# Tuning a minibinder against a ferritin/DPS domain protein

The target is a ferritin/DPS domain-containing protein from the TACK group.

Target sequence: MNYIFINEIIEQLNRAVADSYILYLNYKRYHWNVSGALFRELHLLFDEHAKRMLETVDDFAERVKALGGDAIGAVNEVMELSDLKSAKSGMSAREMIEQAIQNHEKLIARFKQAIKLCESANDPGSMDLFTRHIQLHEKMRWFLKEHLEKDSLLDS

Starting binder sequence: MSERRRELHEELARLVEENPDLSEDDRLAADLMAGMIEASADVPDNEELDDEFEDMVRDLKRYVES

Predicted structure:
């Protein structure tokens, strides 16, 4: 029945809200604490990524409301629904980048599964939303991974 | 709320109050952190959770003191 699938889609959308809040907070903490040779670039990149994650919170929460669900708004719900890794004190810039990549990969994988659910429920609106956010997270992951690449222009 | 969580929550509030130059985004992150501590007020003793709260507050403290 459509009600069973709609409730599962609402649950996935609310998990995306929670995960977006955790990624936002992680990026703010990286932004506050990054040091090293790439400081200026990463300080700015992490802050830009934080702002982008706040925008995704709104996108997913509004879709929950559009489907007639209750968007999560309490911080305890964020803590209960998200299982992303949180930032920790003392992380190196490399550790920050690697953690962010892992978290983006978790979200991309979950959104791909959520798309299958949307197909089964005949919910192209939610499917489009998850698809657009896969592209966003893939781009953010790409920008992060480029900081781990050896610069072949300077190869020696 | 445990004494540890109450002290962390109070320290976070003090850091925000004493640093009016914090950007709106930084203040929002601090508010989210404060909300996480408040939401845990009735959660039983949990060293892992309280260590995470301490790390969050320490990160902001280092930032505003730098």
């Amino acid at each position: 029945m459509n009600y069973i699938f709609i409730n599962e889609i609402i649950e996935q959308l609310n998990r995306a809200v929670a995960d977006s809040y955790i990624l936002y907070l992680n990026y703010k903490r990286y932004h506050w604490n990054v040091s090293g040779a790439l400081f200026r670039e990463l300080h700015l990149l992490f802050d830009e990524h934080a702002k982008r994650m706040l925008e995704t919170v709104d996108d997913f929460a509004e879709r929950v409301k559009a489907l007639g669900g209750d968007a999560i708004g309490a911080v305890n719900e964020v803590m209960e629904l998200s299982d992303l890794k949180s930032a920790k004190s003392g992380m190196s810039a490399r550790e920050m980048i690697e953690q962010a990549i892992q978290n983006h990969e978790k979200l991309i994988a979950r959104f791909k599964q959520a798309i299958k659910l949307c197909e089964s429920a005949n919910d192209p609106g939610s499917m489009d939303l998850f698809t657009r956010h896969i592209q966003l997270h893939e781009k953010m992951r790409w920008f992060l991974k480029e900081h781990l690449e050896k610069d072949s222009l300077l190869d020696s | 709320m445990s004494e540890r969580r109450r002290e962390l929550h109070e320290e976070l509030a003090r850091l925000v109050e004493e640093n009016p130059d914090l950007s709106e985004d930084d203040r929002l992150a601090a508010d989210l952190m404060a909300g996480m501590i408040e939401a845990s007020a009735d959660v039983p003793d949990n060293e892992e959770l309280d260590d995470e709260f301490e790390d969050m507050v320490r990160d902001l403290k280092r930032y505003v003191e730098s």

All structures and outcomes here are computer predictions, and none has been measured.

## Around the target's W32

The first design changes L to Y at position 60, in the binder's third helix, and predicted affinity stays about the same. Both side chains rest against the target's W32, so this spot seems to accept an aromatic ring as well as leucine. The starting design remains the best so far.

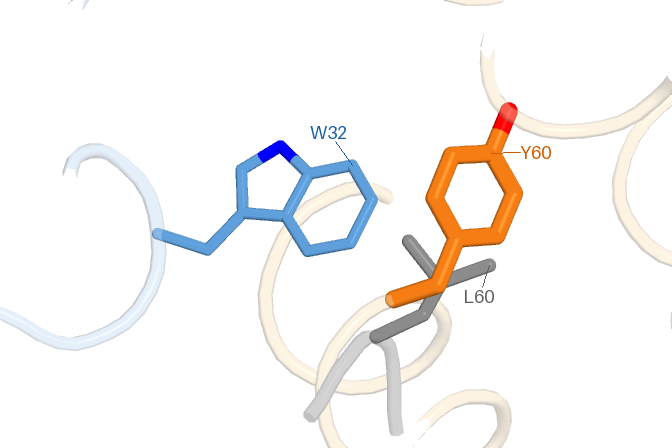
L to Y at binder position 60 beside the target's W32, with the old side chain in gray, the new one in orange and target residues in blue. Throughout, dashed lines are the polar contacts of just the one model drawn; some don't hold up in repeat predictions, and the text doesn't count them.

Changing D to W at position 26 and Y to W at position 63 makes a far poorer predicted binder, with no reliable placement on the target. The binder's D26, in helix 2, had a salt bridge to the target's K28 and a hydrogen bond to its W32, while Y63 lay against that same ring. Lost charge pairing or crowding could be responsible, and neither mutation can be singled out.

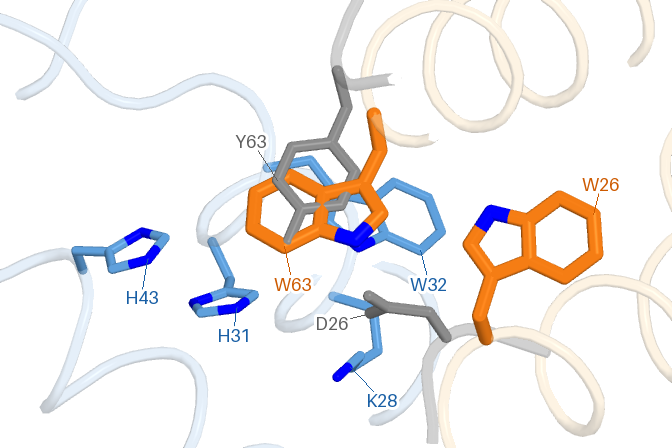
D to W at position 26 and Y to W at position 63, with the target's K28, H31, W32 and H43.

With L to Q at position 60, predicted affinity decreases. Glutamine still reaches the target's W32, but the binder's D26 no longer packs there. A polar amide is probably a poorer partner for the indole ring than leucine or tyrosine.

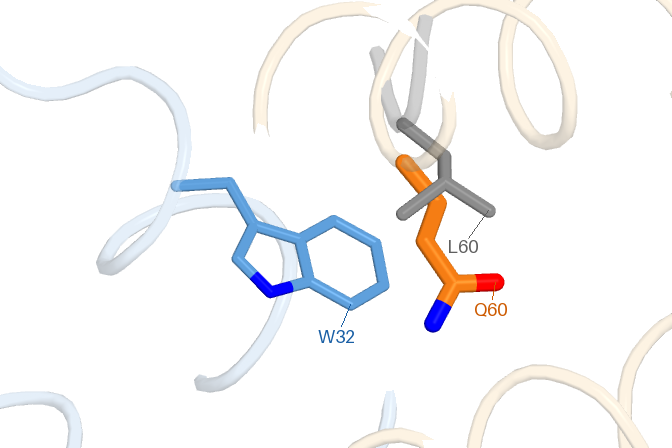
L to Q at position 60, next to the target's W32.

## Helix 2 and its flanks

The next design changes G to N at position 35 and comes out ahead in the prediction. Both residues only graze the target's V75, so contacts do not explain the gain. Glycine is flexible, and replacing it may steady helix 2. This becomes the best design so far, and N35 is carried forward.

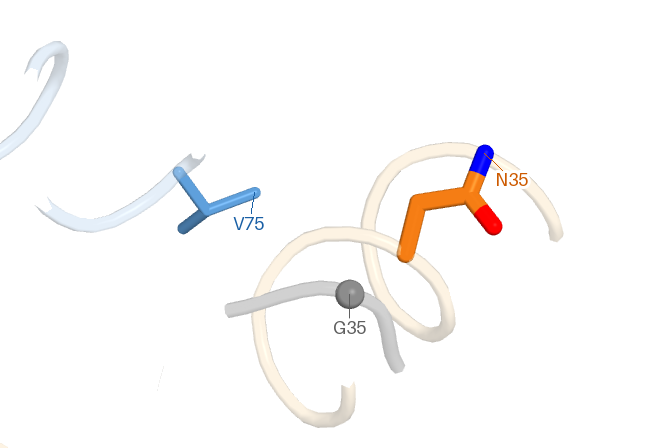
G to N at position 35, near the target's V75.

Changing Y to I at position 63 lowers predicted affinity sharply. Isoleucine still touches the target's W32, but the binder's nearby D59 shifts its packing from the target's R29 and N33 to W32. A short, branched side chain apparently cannot stand in for tyrosine's flat ring.

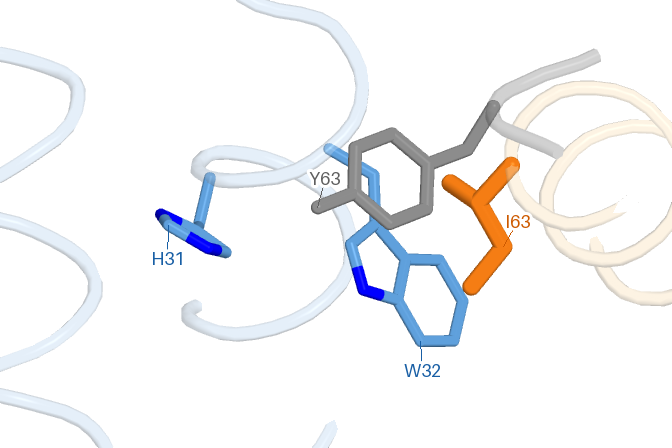
Y to I at position 63, with the target's H31 and W32.

M to Y at position 33 gives a poorer predicted binder. The methionine lay against the target's W32, whereas tyrosine meets its L25 and R29 instead. A flexible chain may fit beside the indole in a way that a rigid ring cannot.

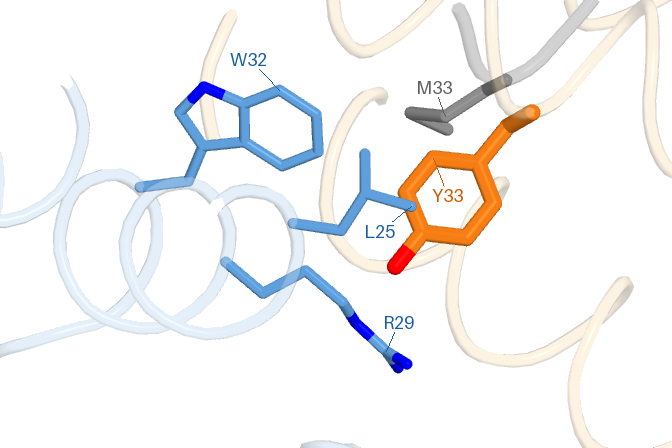
M to Y at position 33, among the target's L25, R29 and W32.

For V to E at position 43, predicted affinity is essentially unchanged. This binder loop residue had no lasting contact with the target. Glutamate comes near the target's E80, a like charge, at little apparent cost, and the mutation is not kept.

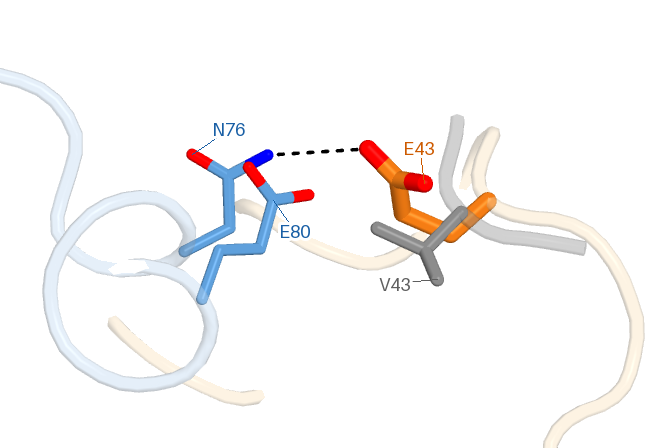
V to E at position 43, with the target's N76 and E80.

Combining D to G at position 25 with E to M at position 52 puts the design behind in the prediction. The binder's D25 sat near the target's acidic D47 but formed a salt bridge with its K51, which glycine gives up. In helix 3, M52 packs against the target's M79, which glutamate only brushed. The lost bridge or a looser helix may outweigh that gain, though the two mutations are not tested apart.

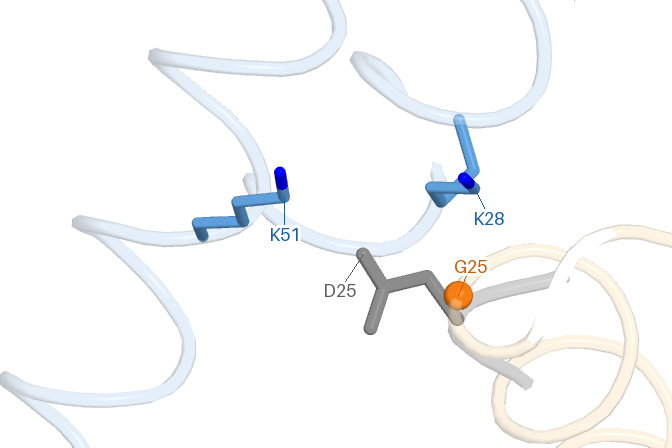
D to G at position 25, with the target's K28 and K51.

## The hydrophobic patch from Y21 to M79

When the mutation is M to A at position 36, predicted affinity drops steeply. Methionine spanned the target's L25, V75 and M79, and alanine reaches only V75. The binder's L32 also loses touch with L25. This patch seems to need a nonpolar side chain long enough to fill it.

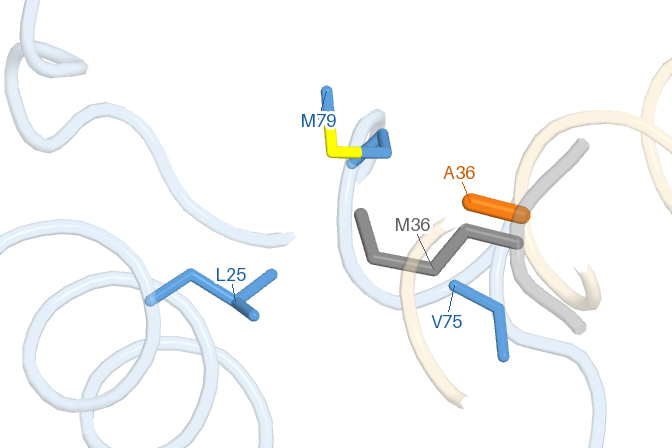
M to A at position 36, with the target's L25, V75 and M79.

Predicted affinity is lower with L to M at position 32. Both residues contact the target's Y21 and Y24, but methionine trades the target's L25 for L54. The backbone hydrogen bond from the binder's A29 to Y24 also goes. Shape appears to matter here as well as hydrophobicity.

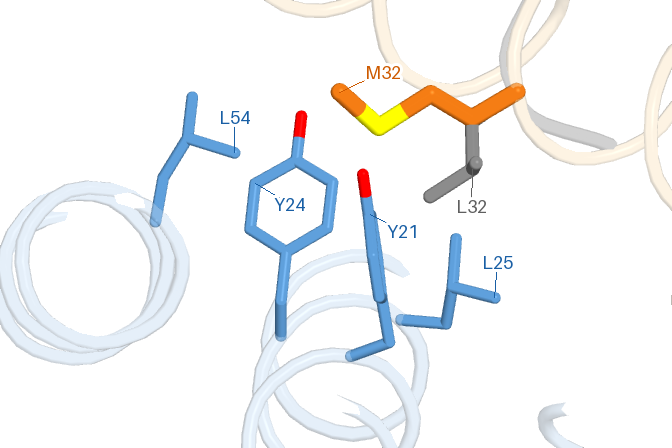
L to M at position 32, with the target's Y21, Y24, L25 and L54.

A design with L to F at position 32 and A to V at position 39 is a poorer predicted binder. Phenylalanine keeps the target's Y21 but leaves Y24 and L25 for V75 and V78. Valine meets the target's N76, where alanine had only skimmed V75. The binder's M36 loses L25 too, and its D25 loses the bridge to K51. The ring may disturb the fit of helix 2, but valine could share the blame.

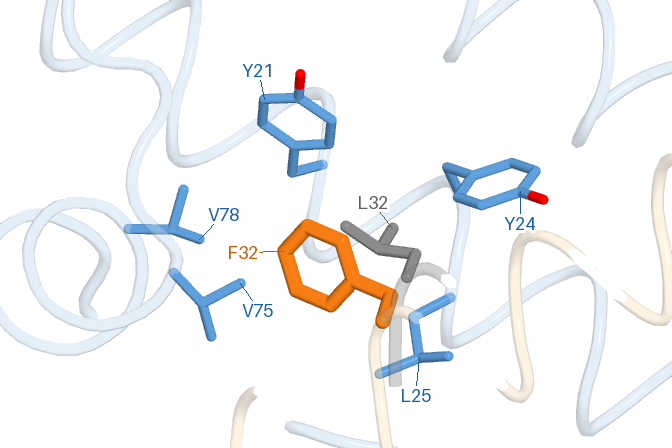
L to F at position 32, with the target's Y21, Y24, L25, V75 and V78.

## The target helix from Y24 to N33

Changing D to E at position 55 and L to A at position 60 leaves the design far behind in the prediction. The longer acid turns a faint contact with the target's R29 into a salt bridge. Alanine still touches the target's W32, but the binder's D26 stops packing there. Thinner cover of the tryptophan is a plausible cause, although neither mutation is tried alone.

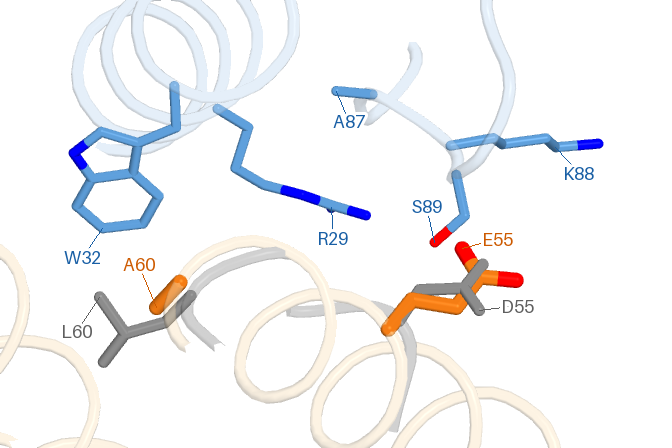
D to E at position 55 and L to A at position 60, with the target's R29, W32, A87, K88 and S89.

With A to E at position 29 and L to F at position 60, predicted affinity is far lower, and no convincing complex emerges. The binder's A29 was tucked among the target's Y24, K28 and W32, and L60 also lay against W32. Since tyrosine was tolerated at 60, the likelier culprit is a larger, charged residue in alanine's small space.

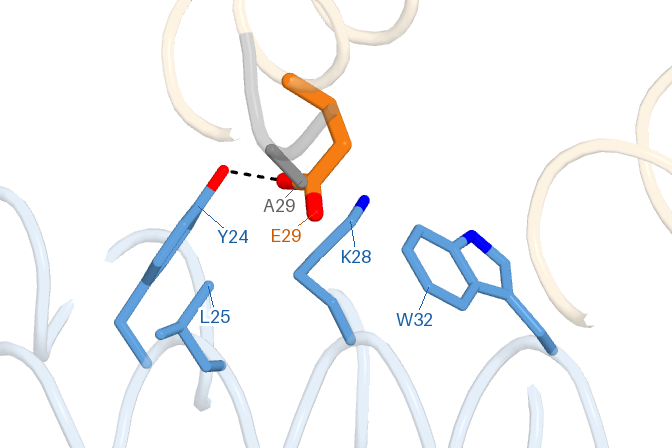
A to E at position 29, with the target's Y24, L25, K28 and W32.

Pairing A to L at position 29 with L to I at position 32 decreases predicted affinity. L29 keeps alanine's packing partners, while I32 swaps the target's L25 for L54. The whole binder shifts, with its M36 and A39 gaining contacts around the target's V75 as its D26 and M33 let go of W32. Extra bulk at 29 may be prying that end away.

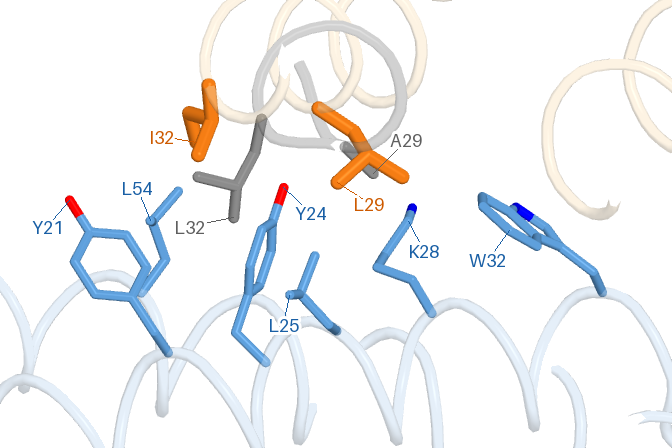
A to L at position 29 and L to I at position 32, with the target's Y21, Y24, L25, K28, W32 and L54.

## Helix 2 against L54 and M79

Predicted affinity increases with L to F at position 28 and M to L at position 36. Phenylalanine lies against the target's Y24 and L54, which leucine barely reached. L36 gives up the target's L25 and V75, keeps M79 and adds V78, and the binder's F53 now meets M79 too. Better nonpolar filling probably outweighs the loss of the backbone hydrogen bond between the binder's A29 and Y24, though the credit cannot be divided. Both mutations join N35 in the best design so far.

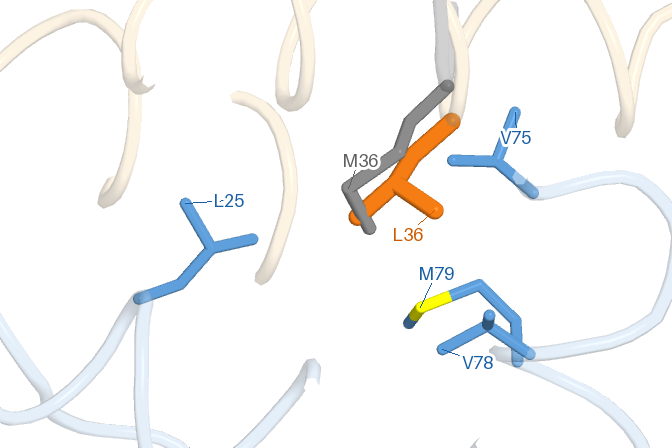
M to L at position 36, with the target's L25, V75, V78 and M79.

## Either side of the target's R29 and W32

Changing D to R at position 59 and L to E at position 60 yields a much poorer predicted binder, with no dependable binding position. The binder's D59 had a salt bridge to the target's R29 and hydrogen bonds to its N33 and S89. Arginine would bring a like charge to R29, and glutamate would replace leucine's nonpolar contact with the target's W32. Either could be enough.

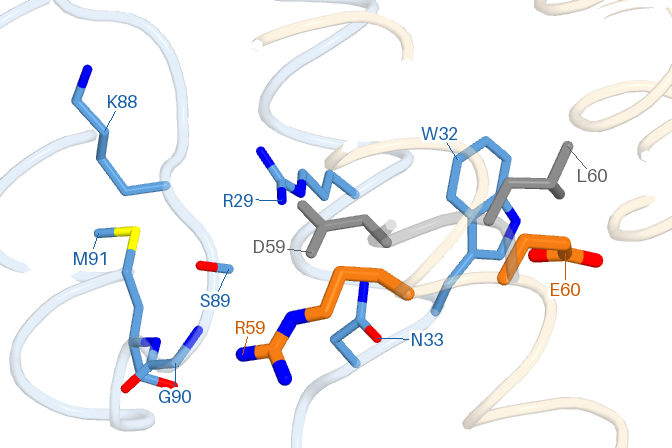
D to R at position 59 and L to E at position 60, with the target's R29, W32, N33, K88, S89, G90 and M91.

On its own, A to L at position 29 causes a large fall in predicted affinity. Leucine touches the target's Y24, K28 and W32 just as alanine did. However, the binder's D26 loses its hydrogen bond and packing with W32, and its M33 loses the target's L25. This suggests that alanine's small size lets its neighbors reach their partners.

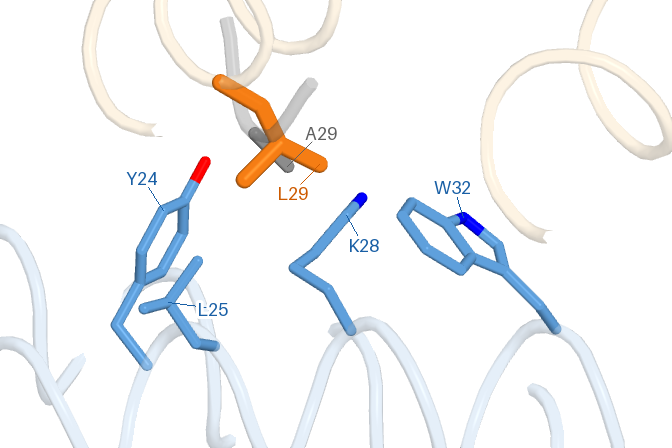
A to L at position 29, with the target's Y24, L25, K28 and W32.

A to L at position 29 together with D to E at position 59 also comes out far behind in the prediction. L29 keeps the same partners, and the binder's D26 again parts from the target's W32. E59 retains the salt bridge to the target's R29 and touches W32, but lacks the hydrogen bonds to N33 and S89. L29 alone was already costly, so glutamate's own effect is unclear.

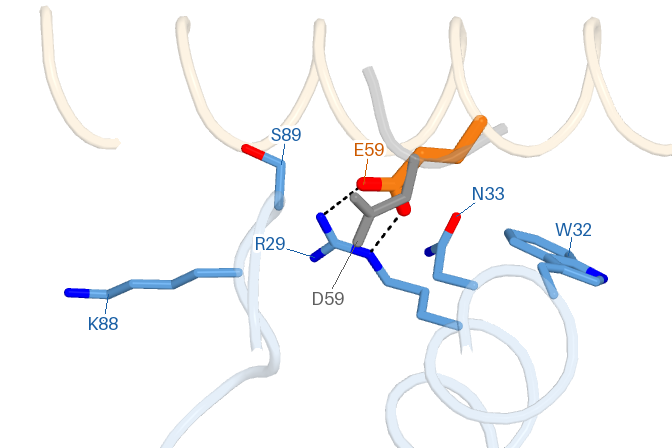
D to E at position 59, with the target's R29, W32, N33, K88 and S89.

## The whole interface

The best design overall carries L to F at position 28, G to N at position 35 and M to L at position 36. Its predicted affinity is far higher than the starting design's, and its interface is modelled with confidence.

Final binder sequence: MSERRRELHEELARLVEENPDLSEDDRFAADLMANLIEASADVPDNEELDDEFEDMVRDLKRYVES

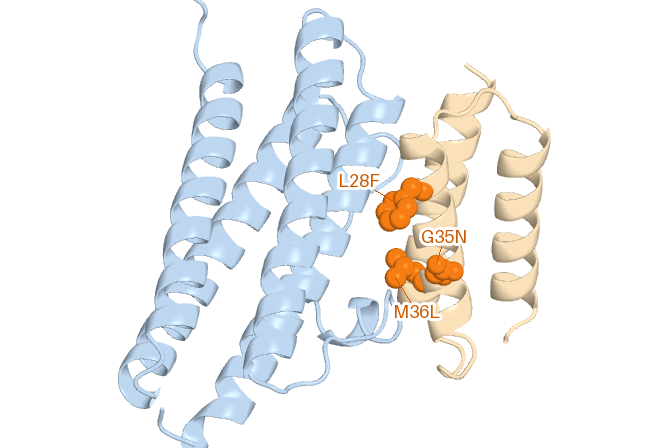
The final complex, with the target in pale blue, the binder in pale orange and side chains that differ from the start as orange spheres.

The predictions favor a binder that closely surrounds the target's W32. That means a small alanine at 29, a flexible methionine at 33, leucine or tyrosine at 60, and tyrosine at 63. They also favor well-fitted nonpolar side chains along the adjoining patch: phenylalanine at 28 against the target's Y24 and L54, leucine at 32 against its Y21, Y24 and L25, and leucine at 36 against its V78 and M79. Asparagine is preferred to glycine at 35.

The binder's D26 and D59 supply salt bridges to the target's K28 and R29, along with hydrogen bonds. Both look worth keeping, though each was changed only alongside another mutation. The predictions argue against added bulk at 29, alanine at 36, tyrosine at 33, isoleucine at 63, glutamine at 60 and the tested substitutes for leucine at 32.